Target, the phage head-tail adaptor from *Clostridium perfringens*: MKINPRELRYTIEIKRLVKADSSLKDDEYKVIRKCKAKVKMLGGNEFIKADAVNLKQTANFIIRRSKQYTPQNTDIIIFRGKQFNIDYINELPDIGDYIELRGVII

Starting nanobody, numbered sequentially along the chain: QVQLVESGGGLVQAGGSLRLSCAASGSVSSIYEAGWYRQAPGKQRELVAAISSPGSTNYADSVKGRFTISRGNAKNTVYLQMNSLSVEDTAVYYCAALIIVLTDDPDDTQYKYYWGQGTQVTVSS

Predicted complex (target, then binder):
């Protein structure tokens, strides 16, 4: 897969659950990365099934690889105020310095 | 790599004051959010004071009016001013912070959560 760096023009935030280190505090999602991404919204008709009672918008996010960030399926992506669960991560070497994340709107 | 280092602890008589400092060192752009926690022997760790990114503060009921959390002029330091100390304030005090780490890309901001090693505060009667 070839990625044109100029295509990473949208800003996203990635949130991760941070465990409380106090016995009476709740765990909390905190922003762990804010970066540029290539965003491809999947077309509306690609997820048209009656057995899917609530159709969910899906997007592919391409971000730069960083030694300081290892993606987790439990991370949440924020894009244009919408929250996405990650259901697919591609960080194989054949996509080079990039990570592909597929998100489903919450 | 980033380290949080607490300082300013020690022995103080009841009614006295101490000022704790928490400094972030290493590959740090700034402290984004921070808190002070304490743990007395045989007790669970508790939040004492927290300061958020826009500057809002939050305090445990037991320290309201006596303790003040603040940021230093530099973006890598947080303080806890502790006044009117009593023996019940004796504990190890920990700084914990969400740190904006330095990257080589201004469009790539990364945040990491760190704990300090703690500093002992002992209040004598």
């Amino acid at each position: 897969m070839k990625i044109n760096p100029r295509e990473l023009r949208y800003t996203i935030e990635i949130k991760r659950l941070v465990k409380a280190d106090s016995s009476l505090k709740d765990d909390e999602y905190k922003v762990i990365r804010k970066c540029k991404a290539k965003v491809k919204m999947l077309g509306g008709n690609e997820f048209i099934k009656a057995d899917a009672v609530n159709l969910k918008q899906t997007a592919n996010f391409i971000i730069r690889r960083s030694k300081q960030y290892t993606p987790q399926n439990t991370d949440i992506i924020i894009f244009r105020g919408k929250q996405f669960n990650i259901d697919y991560i591609n960080e194989l070497p054949d996509i080079g310095d990039y990570i592909e994340l597929r998100g489903v709107i919450i | 790599q980033v380290q949080l280092v607490e300082s300013g602890g020690g022995l103080v008589q009841a009614g006295g004051s101490l000022r704790l400092s928490c400094a972030a060192s290493g590959s740090v752009s700034s402290i984004y959010e921070a808190g002070w926690y304490r743990q007395a022997p045989g007790k669970q760790r508790e939040l004492v004071a927290a300061i958020s990114s826009p500057g809002s503060t939050n305090y445990a009921d037991s320290v309201k009016g006596r303790f003040t959390i603040s940021r230093g002029n530099a973006k890598n330091t947080v303080y806890l001013q502790m006044n009117s100390l009593s023996v019940e304030d004796t504990a190890v005090y920990y700084c914990a912070a969400l740190i904006i780490v330095l990257t080589d890309d201004p469009d790539d901001t990364q945040y990491k959560y760190y704990w300090g090693q703690g500093t002992q505060v002992t209040v004598s009667s």

Every structure and binding outcome here comes from computation, not experiment.

## Variant 1: Tyr111→Met

Tyr111, in the binder's CDR3, lies against target Val31, Ile32 and Arg33 and forms a backbone hydrogen bond with Ile32. Relative to the start, methionine is predicted to disfavor complex formation. It keeps only the Ile32 contacts, and binder Lys112 loses its hydrogen bond to target Gln68. The broad ring probably covers this strand better, and the start remains the working design.

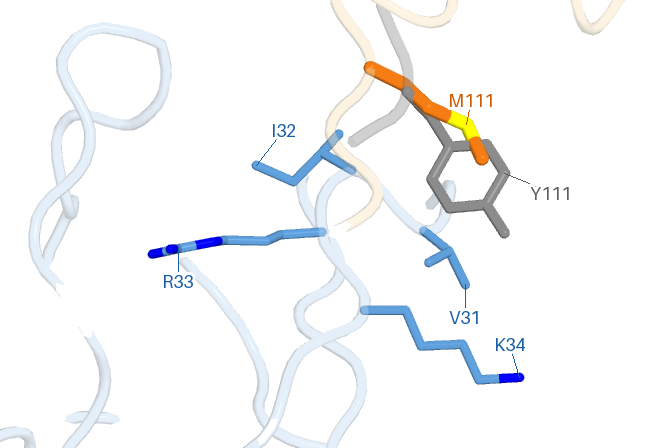
Tyr111→Met beside target Val31 to Lys34, with the old side chain gray, the new one orange and target residues blue. These views use one predicted model apiece and draw its polar contacts as dashes; the discussion ignores those that don't recur across predictions.

## Variant 2: Glu33→Asp

Glu33, in CDR1, forms a salt bridge with target Lys30. Aspartate appears to compromise predicted binding. It cannot be placed reliably, but since the charge is unchanged, shorter reach may be the cause.

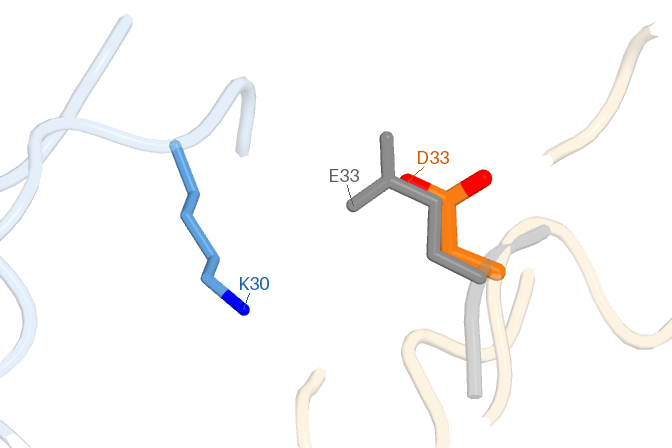
Glu33→Asp beside target Lys30.

## Variant 3: Glu33→Leu and Thr109→Ile

Glu33 pairs with target Lys30, while CDR3's Thr109 bonds backbone to backbone with target Lys34. The predicted outcome is a large loss. Neither new residue has a dependable modelled position. Removing the salt bridge is a plausible cause, though the two effects cannot be separated.

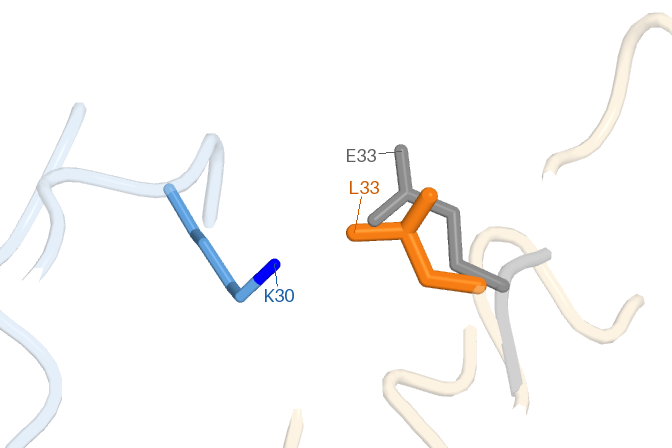
Glu33→Leu near target Lys30, with the variant laid onto the earlier design's pose.

## Variant 4: Val101→Leu

Val101, in CDR3, only grazes target Gln68. Leucine is predicted to outperform it and enters the working design. Leu101 rests against Gln68, as binder Gln110 now does, although Lys112 loses its hydrogen bond there. The longer side chain probably closes a gap to this target loop.

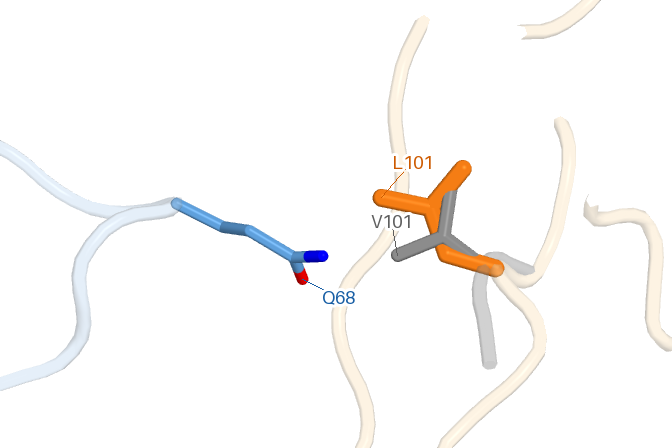
Val101→Leu beside target Gln68.

## Variant 5: Tyr32→Ala

Tyr32, in CDR1, lightly brushes target Val31. With alanine, computed binding is weaker than the working design's. Ala32 makes no lasting contact, and binder Tyr111 leaves target Arg33, so the ring at 32 may help support the neighboring interface.

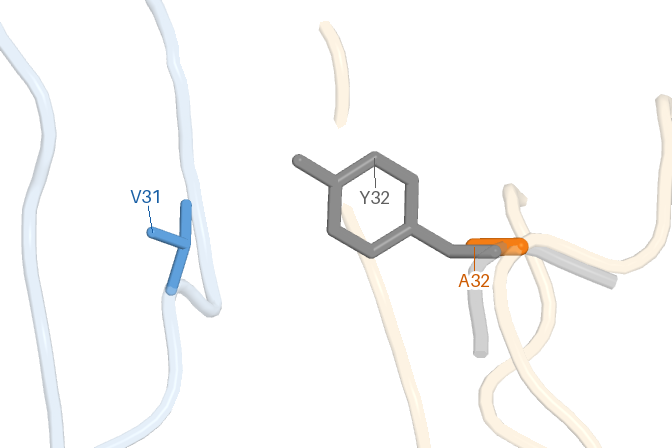
Tyr32→Ala beside target Val31.

## Variant 6: Leu101→Asp

Leu101 sits against target Gln68. In the model, aspartate seems to disfavor complex formation. It scarcely reaches Gln68, and binder Glu33 loses its salt bridge to Lys30. As with valine, the side chain may be too short.

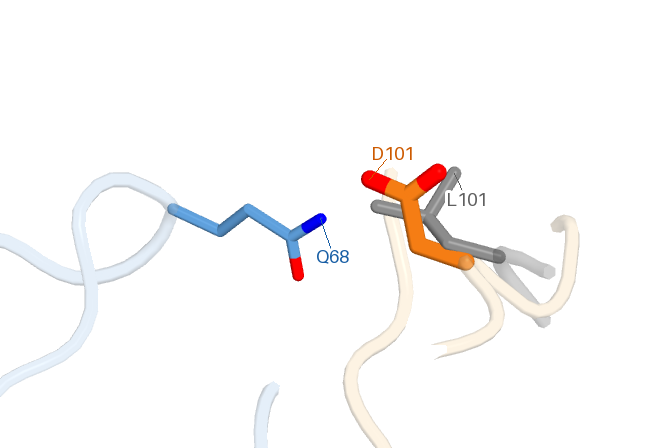
Leu101→Asp beside target Gln68.

## Variant 7: Asp108→Trp

Asp108, in CDR3, forms a salt bridge with target Arg33 and touches Cys35. Tryptophan is predicted to compromise binding severely. Its placement is uncertain, but it removes the charge pair and may be too bulky.

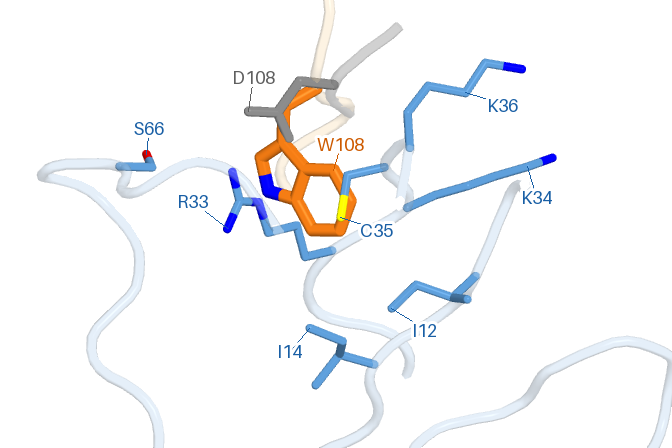
Asp108→Trp near target Arg33 to Lys36, with the variant laid onto the earlier design's pose.

## Variant 8: Thr109→Glu

Thr109 holds target Lys34 through the backbone. The computed outcome for glutamate is a wash, so threonine stays. The backbone bond persists, and framework Gln44 gains a hydrogen bond to target Ser23. No salt bridge forms with Lys34, which may be why the charge adds nothing.

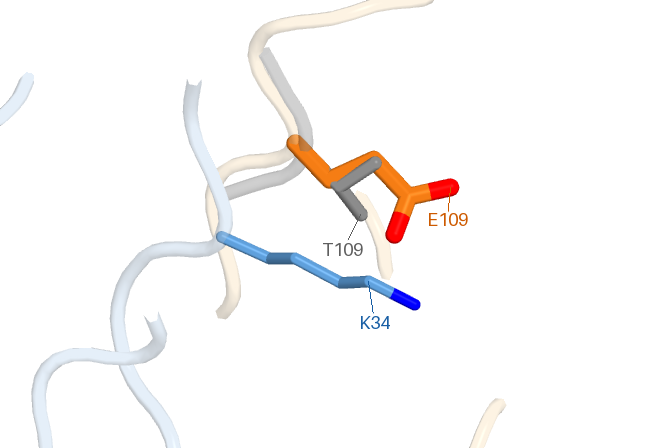
Thr109→Glu beside target Lys34.

## Variant 9: Asp107→Met

Asp107, in CDR3, lies against target Lys36. The methionine variant is predicted to fall far below the working design. Met107 cannot be positioned with confidence. An acid may suit the nearby lysine even without a salt bridge.

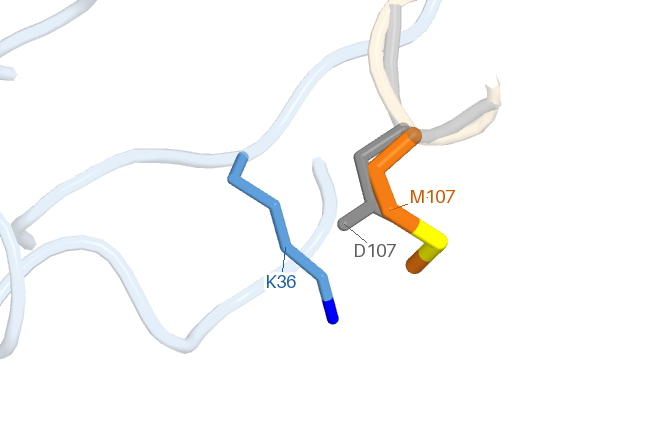
Asp107→Met beside target Lys36.

## Variant 10: Tyr111→Gln

Tyr111 spans target Val31, Ile32 and Arg33. With glutamine, modelled binding is greatly weakened. Only the backbone bond to Ile32 survives at this position, and binder Gln110 leaves Gln68. Backbone pairing apparently cannot make up for the ring's packing.

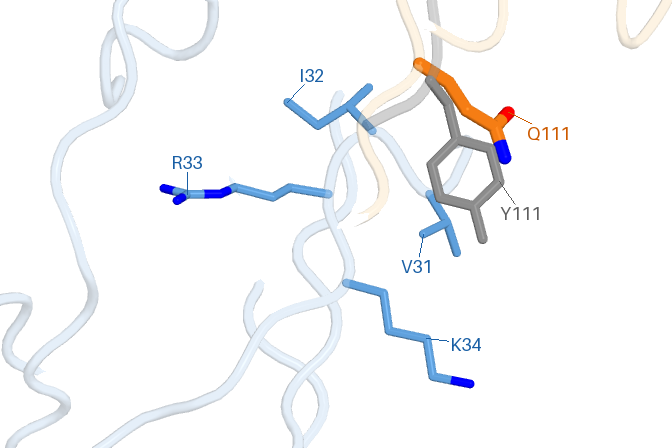
Tyr111→Gln beside target Val31 to Lys34.

## Variant 11: Thr109→Leu

Thr109 meets target Lys34 only through its backbone hydrogen bond. Leucine is predicted to favor complex formation and is carried forward. It keeps that bond and adds packing against Lys34, probably along the lysine's hydrocarbon stem, a contact glutamate does not make.

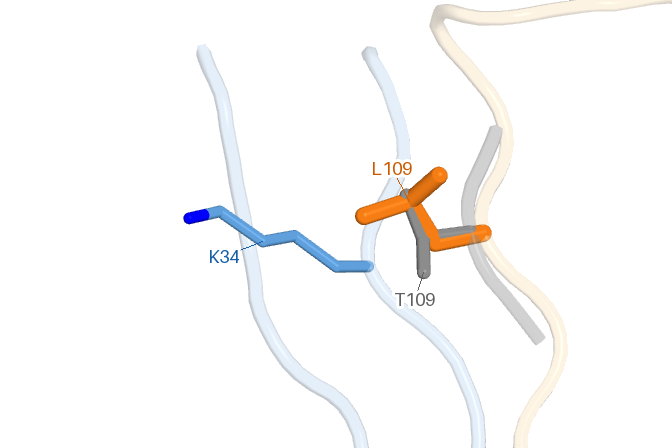
Thr109→Leu beside target Lys34.

## Variant 12: Tyr32→Asn

In the working design, Tyr32 now rests on target Val31. Asparagine appears to reduce computed binding. It finds no stable contact, although framework Arg45 gains a backbone hydrogen bond to target Ser22. Like alanine, it is probably too small to reach Val31.

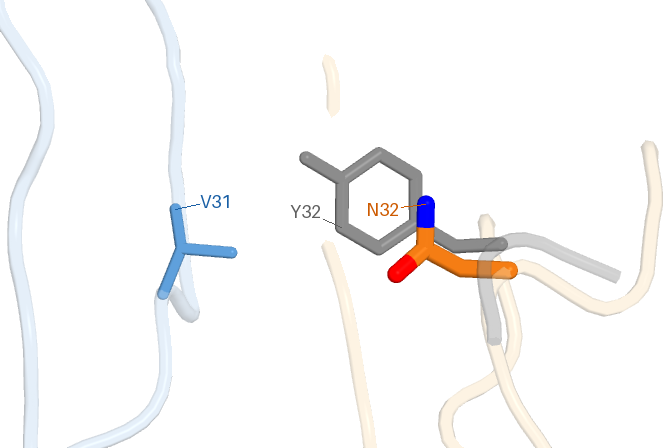
Tyr32→Asn beside target Val31.

## Variant 13: Asp108→Lys

Asp108 pairs with target Arg33 and contacts Cys35. The predicted result of reversing its charge is a large loss. The model gives Lys108 no reliable position. Repulsion from Arg33 is plausible, and the lost acid is the feature shared with the tryptophan variant.

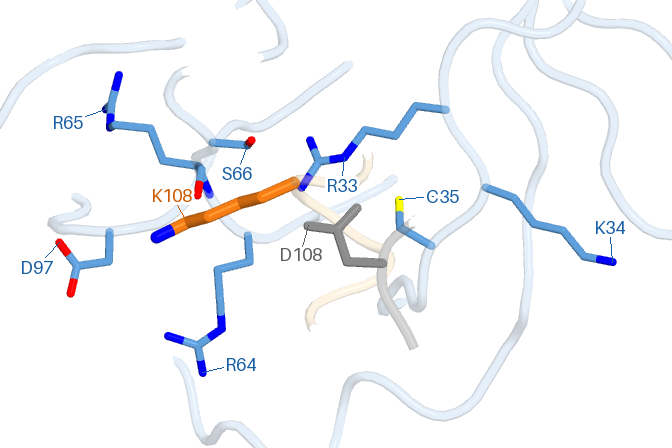
Asp108→Lys near target Arg33, Cys35, Arg64 and Arg65, with the variant laid onto the earlier design's pose.

## Variant 14: Tyr113→Asp

Tyr113, in CDR3, leans on target Lys30. The aspartate variant is predicted to underperform the working design by a wide margin. Asp113 does form a salt bridge with Lys30, but this seems a poor exchange for aromatic packing, perhaps because binder Glu33 already pairs with that lysine.

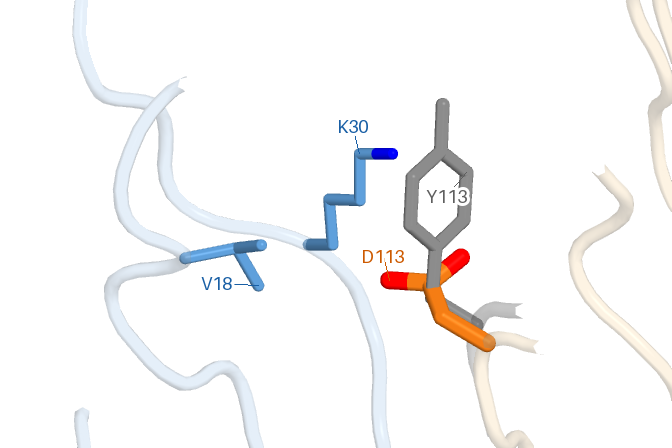
Tyr113→Asp beside target Val18 and Lys30.

## Variant 15: Tyr59→Met and Gln110→Ile

Tyr59, in CDR2, has no persistent target contact. Gln110, in CDR3, touches target Arg33 and Gln68 and hydrogen-bonds to Ser66. Predicted binding improves, and both mutations join the working design.

Ile110 keeps the packing without the hydrogen bond, and Met59 also makes no lasting contact. Elsewhere, binder Arg45 gains a backbone hydrogen bond to Ser22, Lys112 settles against Gln68, and Asp108 leaves Cys35. Position 110 is the likelier contributor because it touches the target, but neither mutation is tested alone.

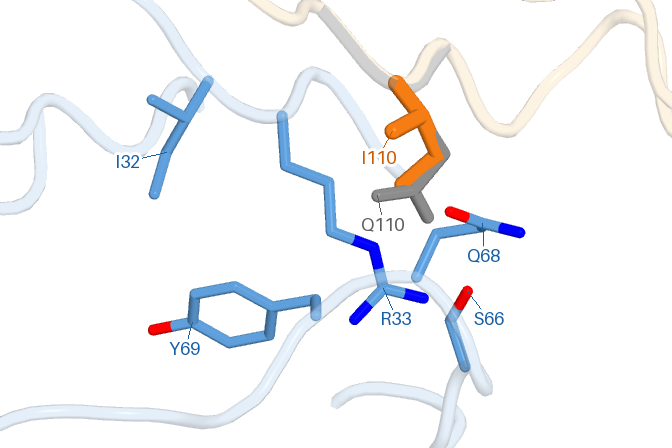
Gln110→Ile beside target Arg33, Ser66 and Gln68.

## Variant 16: Tyr32→Val and Tyr111→Trp

Both tyrosines touch target Val31, and Tyr111 also covers Ile32 and Arg33. Together, the mutations are predicted to disfavor complex formation. Trp111 keeps its predecessor's contacts and adds Lys34, but Val32 loses Val31, and the framework hydrogen bonds to target Ser22 and Ser23 disappear. These losses may outweigh the added coverage, though tryptophan's own effect is unknown.

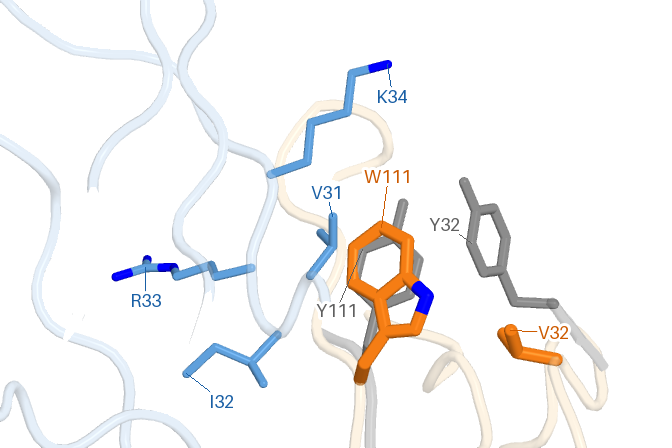
Tyr111→Trp and Tyr32→Val beside target Val31 to Lys34.

## Variant 17: Tyr111→Ser

Tyr111 lies across target Val31 to Arg33. Serine appears to cut predicted binding sharply. It keeps the Ile32 backbone bond and adds a hydrogen bond to Val31's backbone, but the ring's packing is gone. Binder Tyr32, Leu109 and Tyr113 also lose packing contacts, suggesting that the ring steadies its neighbors.

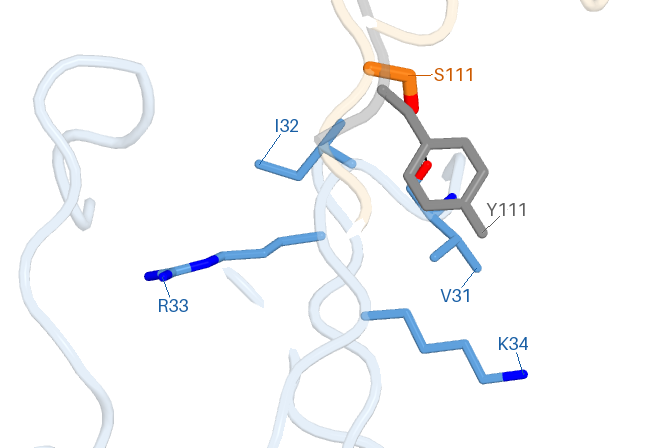
Tyr111→Ser beside target Val31 to Lys34.

## Final design

The best design of the series: QVQLVESGGGLVQAGGSLRLSCAASGSVSSIYEAGWYRQAPGKQRELVAAISSPGSTNMADSVKGRFTISRGNAKNTVYLQMNSLSVEDTAVYYCAALIILLTDDPDDLIYKYYWGQGTQVTVSS

It carries Tyr59→Met, Val101→Leu, Thr109→Leu and Gln110→Ile. Its predicted binding is far better than the start's, with moderate confidence in the modelled interface.

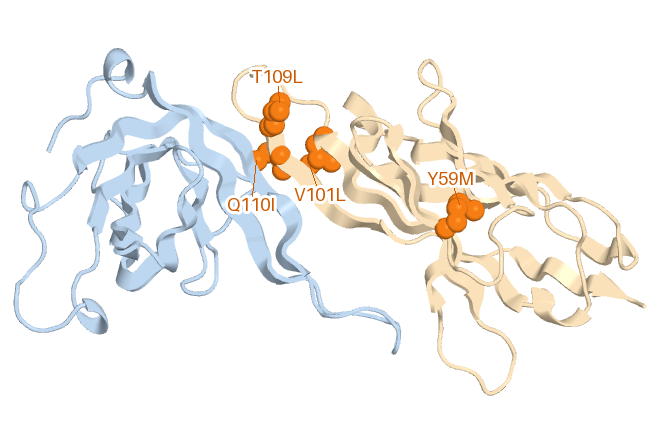
The whole final complex, with the target pale blue, the binder pale orange and side chains that differ from the start as orange spheres.

## What this target wants

The predictions favor a CDR3 that pairs with the target strand running from Lys30 to Lys36, through backbone bonds from binder 109 to Lys34 and from binder 111 to Ile32. Tyrosines at binder 32, 111 and 113 cover this strand. Acids suit its basic residues, with binder Glu33 at Lys30, Asp108 at Arg33 and Asp107 beside Lys36.

Leucine is favored at 101, against target Gln68, and at 109, against Lys34. Isoleucine fits at 110, though its support comes from a paired mutation. Framework Gln44, Arg45 and Trp115 meet the target's Asp21 to Ser23 loop but are not varied.

The predictions argue against replacing the three tyrosines with nonaromatic residues, shortening Glu33, removing the acids at 107 or 108, or placing aspartate at 101. A nearby lysine is not reason enough to add an acid: glutamate at 109 gives no predicted gain, and aspartate at 113 gives a large predicted loss despite its salt bridge.